The target is the Peptidase M15A C-terminal domain-containing protein.

Target sequence: MKLSKPQQYPKIKSRTHRWAWRSFTPSEMACPHCGEIYDWPEFMTRLQAARDRNGNPFVINSAHRCGLHNARVGGAPLSQHLKLAVDISLKGHDRHILYQNCKEAGFTGFGFYTSFLHVDLGRRRHWFGNQKAKQLWQIY

Starting binder sequence: MSKEKIEEMADVVSKEFGKPAAQSENEDGAALIEVIDDNDAIESIFVKPNGKVYRYQADFSDFSDKEILEVIKKLEESDDELAKKLRKILQ

This is the structural model for those sequences.
């Protein structure tokens, strides 16, 4: 059985947009390979809310990946990054406060890594990037 | 199914594949354990409360619980060594 779902939101160029989220730029949310943006306002609204609750700036290590970039960096064929997900650097943050602010903002998928937190709007689920991450996070 | 059992299942799966294993619960009480490769699932393992185990090479992060249950209905039960280990956690 082939498991694929249609894309829910348009992809646009980074220079053509209606950008309403003051703490983020189109370019940091765009695919670094091609400048493509996955235009998903609900995601960005939740990301802005998480940032506002947190108070500290987010450094976005990865956001949208176009198909070519996703393949180049070793991402899976159905990665949430092919739509929109963010990997937020832990530098400068209390990891538990960052997680709680993202959870309260309505993110549902969480990857706990040693140097970043992955958040997305997929199924409610979580994982640890490795055993070191599991020990450092000490949640669940 | 208890959160502790689901976590134990994720640990078993993670060790089996040498990769992170995502954990969640479906609305019918089944555990869904997903083998993660660079933030995405490459295999999904369902463990029903009755001990039946199903394995499928797909990412379900965009699927509803109802859609997942429809997929499970079409799968054959797994009874390999991993399935036996996971079933043992329920005992």
């Amino acid at each position: 059985m082939k498991l694929s779902k249609p894309q829910q939101y348009p992809k646009i160029k980074s220079r053509t947009h209606r950008w309403a989220w003051r703490s983020f730029t189109p370019s940091e949310m765009a695919c670094p390979h091609c400048g493509e943006i996955y235009d998903w306002p609900e995601f960005m609204t939740r990301l802005q809310a998480a940032r506002d609750r947190n108070g500290n700036p987010f450094v976005i290590n990865s956001a949208h990946r176009c198909g070519l970039h996703n393949a180049r960096v070793g991402g899976a064929p159905l990665s949430q990054h092919l739509k929109l997900a963010v990997d937020i650097s832990l530098k400068g943050h209390d990891r538990h406060i960052l997680y709680q602010n993202c959870k309260e903002a309505g993110f549902t998928g969480f990857g706990f890594y040693t140097s970043f937190l992955h958040v997305d709007l997929g199924r409610r689920r979580h994982w640890f990037g490795n055993q070191k991450a599991k020990q450092l996070w000490q949640i669940y | 199914m208890s959160k502790e059992k689901i976590e134990e299942m994720a640990d078993v799966v993670s060790k089996e594949f040498g990769k992170p294993a995502a954990q969640s619960e479906n609305e019918d009480g089944a555990a869904l354990i997903e083998v993660i490769d660079d933030n995405d699932a490459i295999e999904s393992i369902f463990v029903k409360p009755n001990g039946k185990v199903y394995r499928y090479q797909a990412d379900f992060s965009d699927f509803s619980d109802k859609e997942i249950l429809e997929v499970i209905k079409k799968l054959e039960e797994s009874d390999d060594e991993l399935a036996k280990k996971l079933r043992k956690i329920l005992q």

All structures and outcomes here come from computed predictions, not from measurements.

## Round 1

Q: The starting binder is the first reference. Its E34 forms a salt bridge with target R123, and its E67 forms one with target K5. Is the E34Q, E67S variant predicted to bind better, worse or the same?

A: Far worse, with no reliable pose predicted. Both edits remove a negative charge facing a positive one, which probably explains the loss, though their shares cannot be separated.

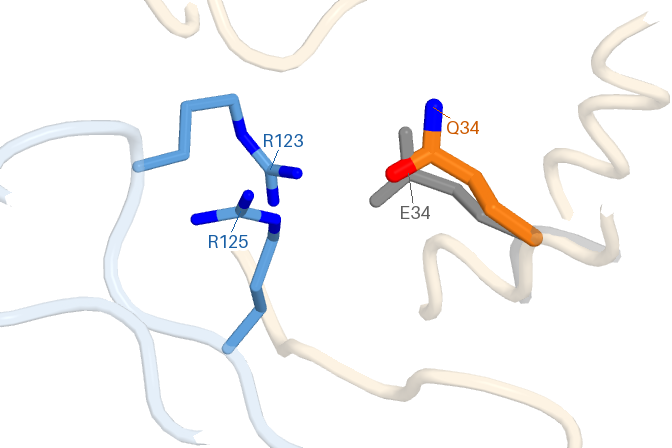
E34Q laid onto the earlier pose near target R123 and R125, with the old side chain gray, the new one orange and target residues blue. Here and below, any dashes link polar atoms that lie close in one sampled model; the text goes by what most predictions agree on, which may be fewer bonds.

## Round 2

Q: Binder E7 pairs with target K134, while binder N39 hydrogen-bonds to target Y113 and H118 and rests against W127. Say we make E7S and N39P. Gain, loss or no real change in predicted binding?

A: Gain, and both edits enter the reference. S7 only grazes target K134, P39 only grazes target P77, and binder D38 loses its salt bridge to target R65. These thinner contacts do not explain the gain, although proline may usefully stiffen the loop.

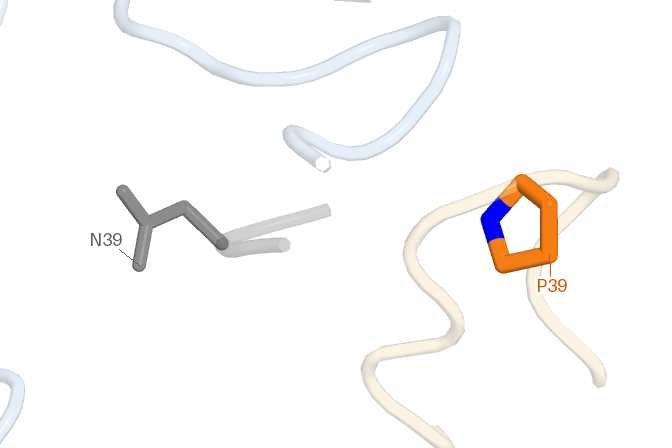
N39P, with the old binder laid onto the new pose and no target residue near enough to draw.

## Round 3

Q: Binder D38, in a loop, lies against target G74, and helical E67 now has no steady partner. True or false: D38Y with E67M would boost predicted affinity.

A: False; predicted affinity falls. Y38 hydrogen-bonds to target D87 and meets Y113, and M67 reaches target L3, but binder D59 leaves target L78. The new contacts may not repay the loss of two negative charges near a basic surface.

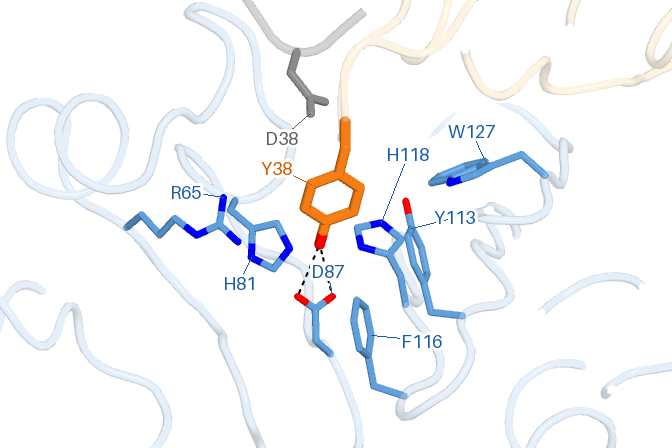
D38Y, with the old binder laid onto the new pose, near target residues including D87, Y113 and H118.

## Round 4

Q: E25, on the binder's first strand, brushes target R123, and binder D38 still sits against target G74. Would E25F with D38Y be a step backward?

A: Yes, predicted binding worsens. F25 only skims target R123, and Y38 skims target G74 and G75, although binder F60 gains contact with target L3. Two acids seem to have been traded for rings that find little to cover.

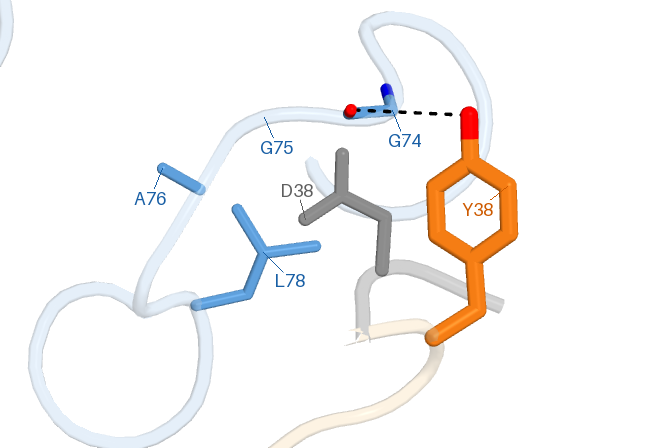
D38Y beside target G74, G75, A76 and L78.

## Round 5

Q: Binder S7, in the first helix, grazes target K134, and binder D38 contacts target G74. How does S7N with D38K compare with the reference: better, worse or the same?

A: Far worse, and the prediction finds no dependable pose. Reversing the charge at 38 plausibly repels this lysine- and arginine-rich target, but S7N may contribute.

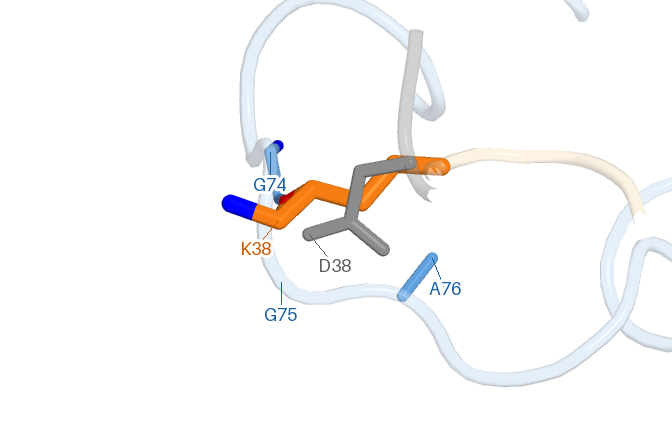
D38K near target G74, G75 and A76.

## Round 6

Q: S24, on the binder's first strand, hydrogen-bonds to target R123 and lies against R125; binder D38 touches target G74. Do S24Q and D38E bring a gain, a loss or no real change?

A: A large predicted loss. Q24 keeps the hydrogen bond and contacts both arginines, while E38 merely brushes target A76 and Y113. Charge is unchanged, so the longer side chains may fit poorly, though the contacts show no clear cause.

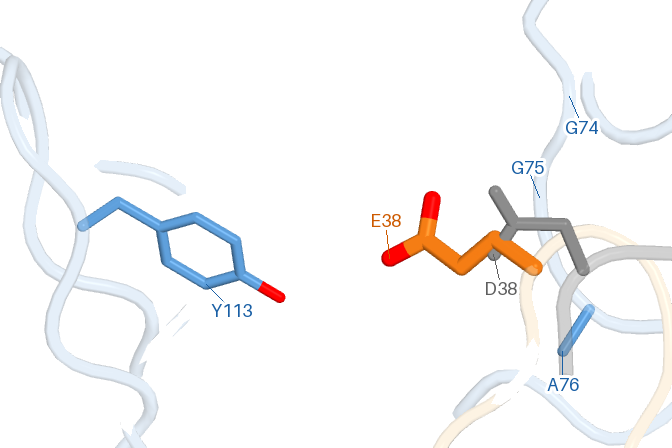
D38E near target G74, G75, A76 and Y113.

## Round 7

Q: Binder S14, in the first helix, has no steady partner, and loop residue F60 grazes target R123. True or false: S14E with F60L would raise affinity.

A: True, predicted affinity goes up, and both edits are kept. The L60 backbone hydrogen-bonds to target R123, E14 brushes target F128, and binder I42 gains contact with target L78. The smaller leucine may let its loop settle closer, and the added negative charge may also help.

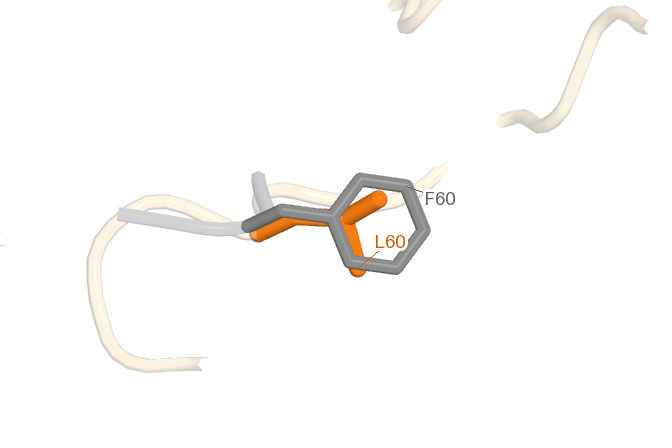
F60L, with no target residue near enough to draw.

## Round 8

Q: Binder P20, in a loop, rests on target G129, and the L60 backbone bonds to target R123. Would P20F with L60F set the binder back?

A: Yes, a long way, with no trustworthy pose predicted. A bulky ring may not fit where compact proline meets the target's glycine, and restoring F60 may undo part of the previous gain.

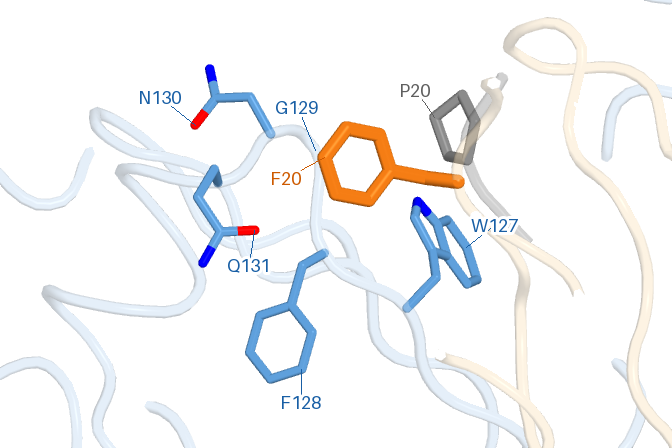
P20F near target W127, F128 and G129.

## Round 9

Q: Binder D62 hydrogen-bonds to target Q80 and forms a salt bridge with K83, close to the backbone bond between binder L60 and target R123. Is L60F with D62Q better, worse or the same?

A: Far worse in the prediction. F60 only grazes target L3 and R123. Q62 hydrogen-bonds to target K83 and, through its backbone, to K5, but cannot form a salt bridge. Binder D38 and P39 gain contacts, while I42 leaves target L78. Losing the charge pair, the bond at 60 or both is the likely cost.

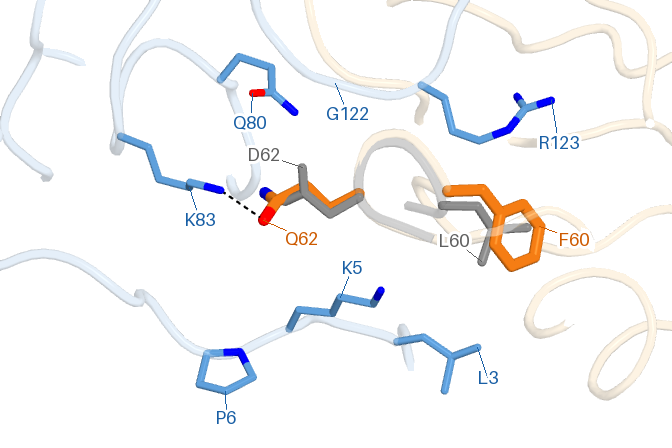
D62Q and L60F among target residues including L3, K5, Q80, K83 and R123.

## Round 10

Q: In the binder's first helix, D11 pairs with target K134 and E14 brushes target F128. Suppose we introduce D11K and E14S. Gain, loss or no real change?

A: A heavy predicted loss, with no credible pose. K11 would put a positive charge opposite the target's lysine, so repulsion is a likely cause, and E14S removes another acid.

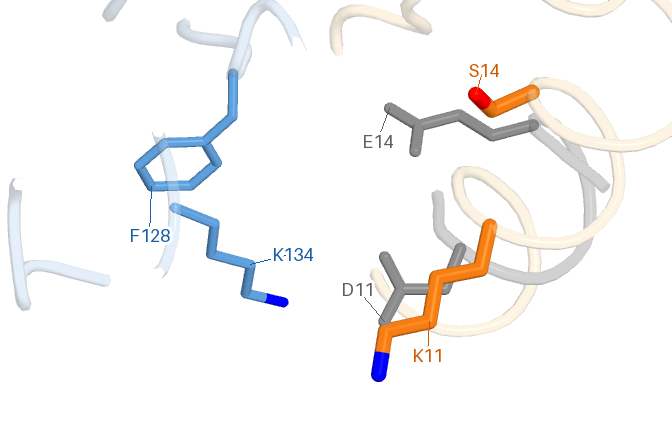
D11K and E14S near target F128 and K134.

## Round 11

Q: Binder Q23 lies against target H126, their backbones hydrogen-bonded as in a sheet, and binder E34 pairs with target R123. True or false: Q23L with E34M would strengthen binding.

A: False; predicted affinity drops sharply and no reliable pose emerges. Methionine cannot form the salt bridge. Leucine could keep the backbone bond, but may be a poorer neighbour for the histidine than polar glutamine.

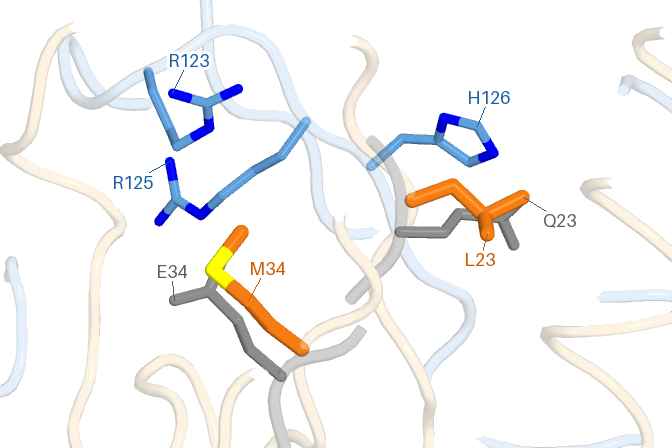
Q23L and E34M near target R123, R125 and H126.

## Round 12

Q: E34, on the binder's second strand, forms a salt bridge with target R123, and loop residue F63 covers target L3 and K5. Would E34H with F63D be a step backward?

A: Yes, a large one in the prediction. H34 only skims target R123 and R125, and D63 skims R123. Aspartate cannot cover a leucine as the ring does, so adding an acid probably does not help where nonpolar packing is needed. The lost bridge may matter too.

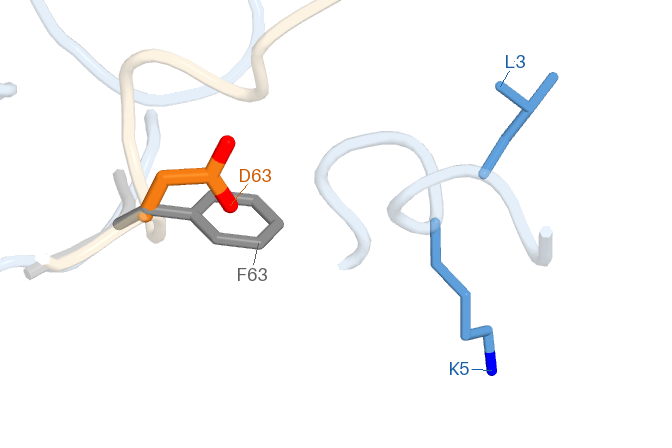
F63D beside target L3 and K5.

## Round 13

Q: Binder Q23 pairs backbones with target H126. Binder S61 does so with target R123 and also hydrogen-bonds to Q80. Is Q23N with S61E better, worse or the same?

A: Far worse, with no dependable pose predicted. Both positions sit where the backbones meet. Glutamate may be too large for the serine's place, and asparagine generally suits strands less than glutamine does.

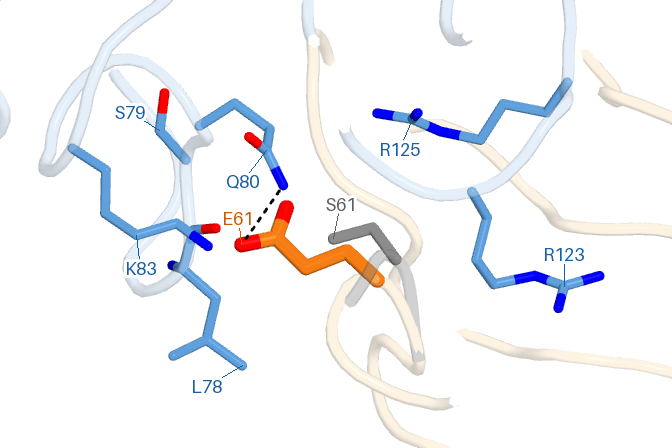
S61E among target residues including Q80, K83, R123 and R125.

## Round 14

Q: Binder I42, in a loop, contacts target L78, while helical E70 has no steady partner. With I42E and E70L, is there a gain, a loss or no real change?

A: No real change is predicted, so the reference stays. E42 lies against target P77 and L78, L70 grazes target M1, and binder F63 loses contact with target K5. Glutamate's carbon stem may stand in for isoleucine, and net charge is preserved.

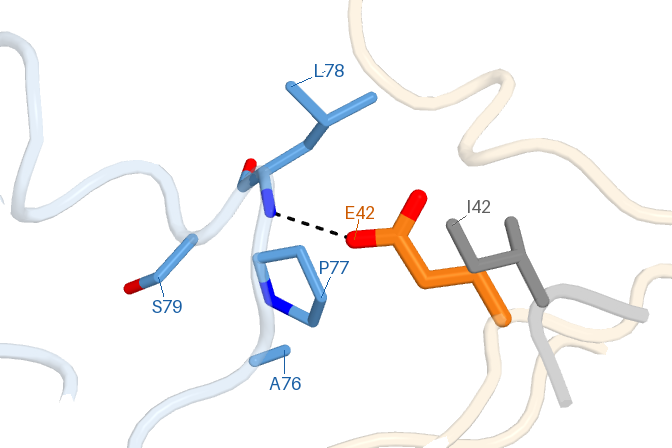
I42E near target A76, P77, L78 and S79.

## Round 15

Q: Y56 and Q57, on the binder's fourth strand, have no steady target contacts in the reference. True or false: Y56L with Q57E would boost affinity.

A: True, predicted affinity rises, and both edits carry forward. L56 still has no steady partner, but E57 lies against target K2 and pairs backbones with L3. The acid may draw in the target's positively charged N-terminus, though the smaller leucine could also help.

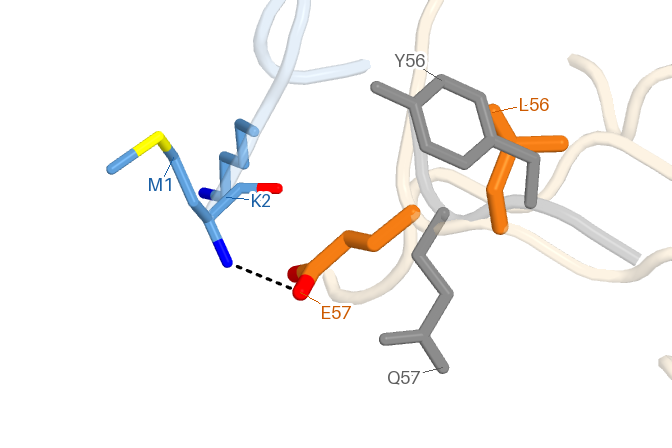
Q57E and Y56L near target M1 and K2.

## Round 16

Q: In the binder's second helix, D65 now forms a salt bridge with target R123, and E67 forms one with target K5. Would D65N with E67D be a setback?

A: Yes, predicted binding worsens greatly. N65 only brushes target R123, and D67 has no steady partner. Binder E57 and A58 lose their hold on the target's N-terminus, though D62 gains contact with target P6. Position 65 may need its charge, and 67 the longer reach of glutamate.

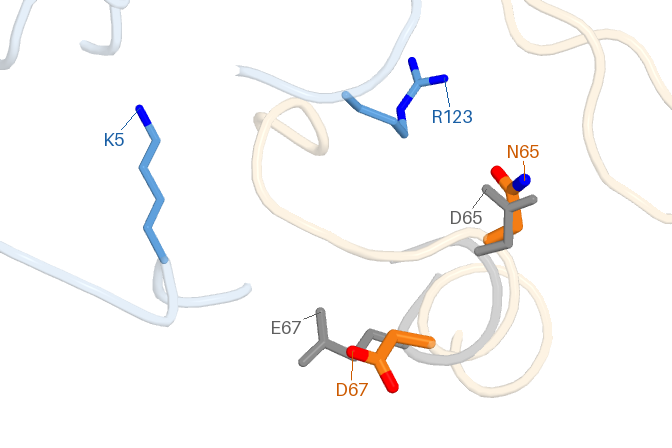
E67D and D65N near target K5 and R123.

## Round 17

Q: Binder S24 hydrogen-bonds to target R123 and touches R125, while binder P39 skims the target loop from G74 to P77. Is S24A with P39A better, worse or the same?

A: Far worse, and the predicted pose shifts. A24 keeps only the contact with target R125, and A39 meets target W127. Binder D37 loses its bond to target Y113, and E57 leaves target K2 and L3. The serine hydroxyl, the rigid proline or both may help hold the binder in register.

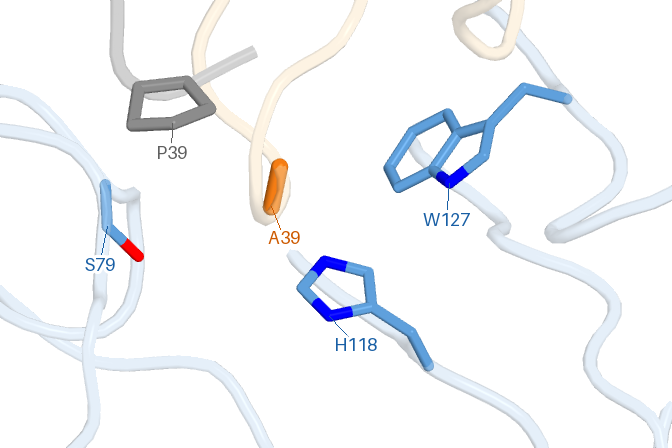
P39A, with the old binder laid onto the new pose, near target S79, H118 and W127.

## Round 18

Q: Binder E25 grazes target R123, and L32, on the binder's second strand, rests against the same arginine. Say we make E25I and L32P. Gain, loss or no real change?

A: A large predicted loss, without a reliable pose. Proline lacks the backbone NH used in strand pairing and may disrupt the binder's sheet, while E25I removes an acid near the arginine.

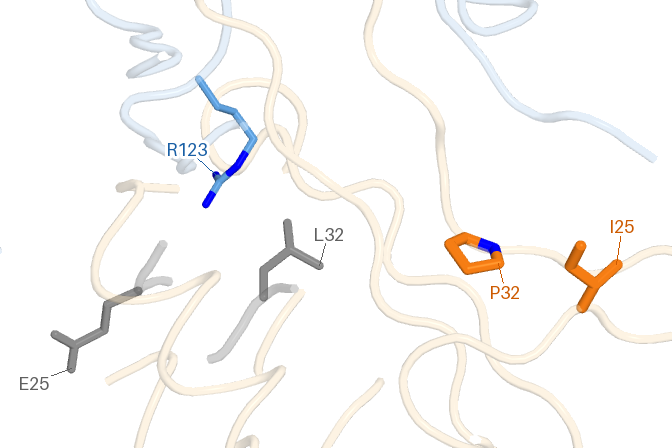
L32P and E25I laid onto the earlier pose beside target R123.

## Round 19

Q: Binder P39 skims target G74 to P77, and binder E57 contacts target K2 and pairs backbones with L3. True or false: P39Y with E57F would improve binding.

A: False; predicted affinity falls steeply. Y39 finds no steady partner, and F57 keeps the backbone bond but loses target K2. Binder D37, I42 and S61 also lose contacts with target Y113, P77 and R125, respectively. Neither ring seems to replace what it removes, loop rigidity at 39 or charge at 57.

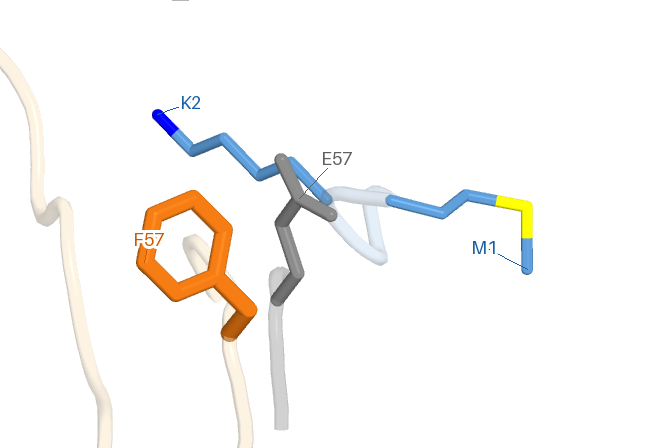
E57F near target M1 and K2.

## What the predictions favor

The best design is the round 15 variant, carrying E7S, S14E, N39P, Y56L, Q57E and F60L. It has a confidently modelled interface and is predicted to bind far better than the start.

Final binder sequence: MSKEKISEMADVVEKEFGKPAAQSENEDGAALIEVIDDPDAIESIFVKPNGKVYRLEADLSDFSDKEILEVIKKLEESDDELAKKLRKILQ

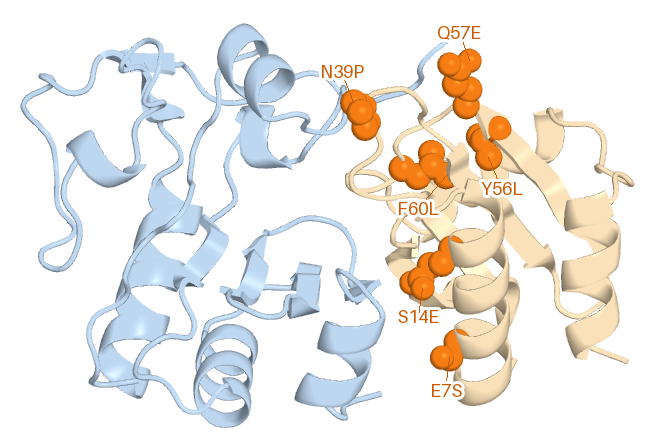
The final complex, with the target pale blue, the binder pale orange and side chains changed from the start as orange spheres.

Because the edits come in pairs, preferences at single positions are inferences. The predictions favor acids facing the target's basic residues: binder D11 with target K134, D62 with K83, D65 with R123, E67 with K5 and E57 beside K2. Keeping binder D38 and E34 also looks prudent, since every variant replacing either is predicted to be worse, although neither has a steady contact in the final model.

Backbone pairing joins binder Q23 to target H126, S61 to R123, and E57 and D59 to L3. Small hydroxyl side chains appear to suit binder positions 24 and 61, proline 20 and 39, and leucine rather than phenylalanine 60. Binder F63 and V71 supply nonpolar cover for target L3, L32 and I68 for the stem of R123, and A22 and I36 for W127. Binder positions 42 and 70 look more tolerant, at least when changed together.

The predictions argue against new lysines facing this basic surface, neutralizing or shortening paired acids, bulky rings in the contact loops, an acid in place of F63, and proline within a strand. Extra contacts alone do not ensure better predicted binding.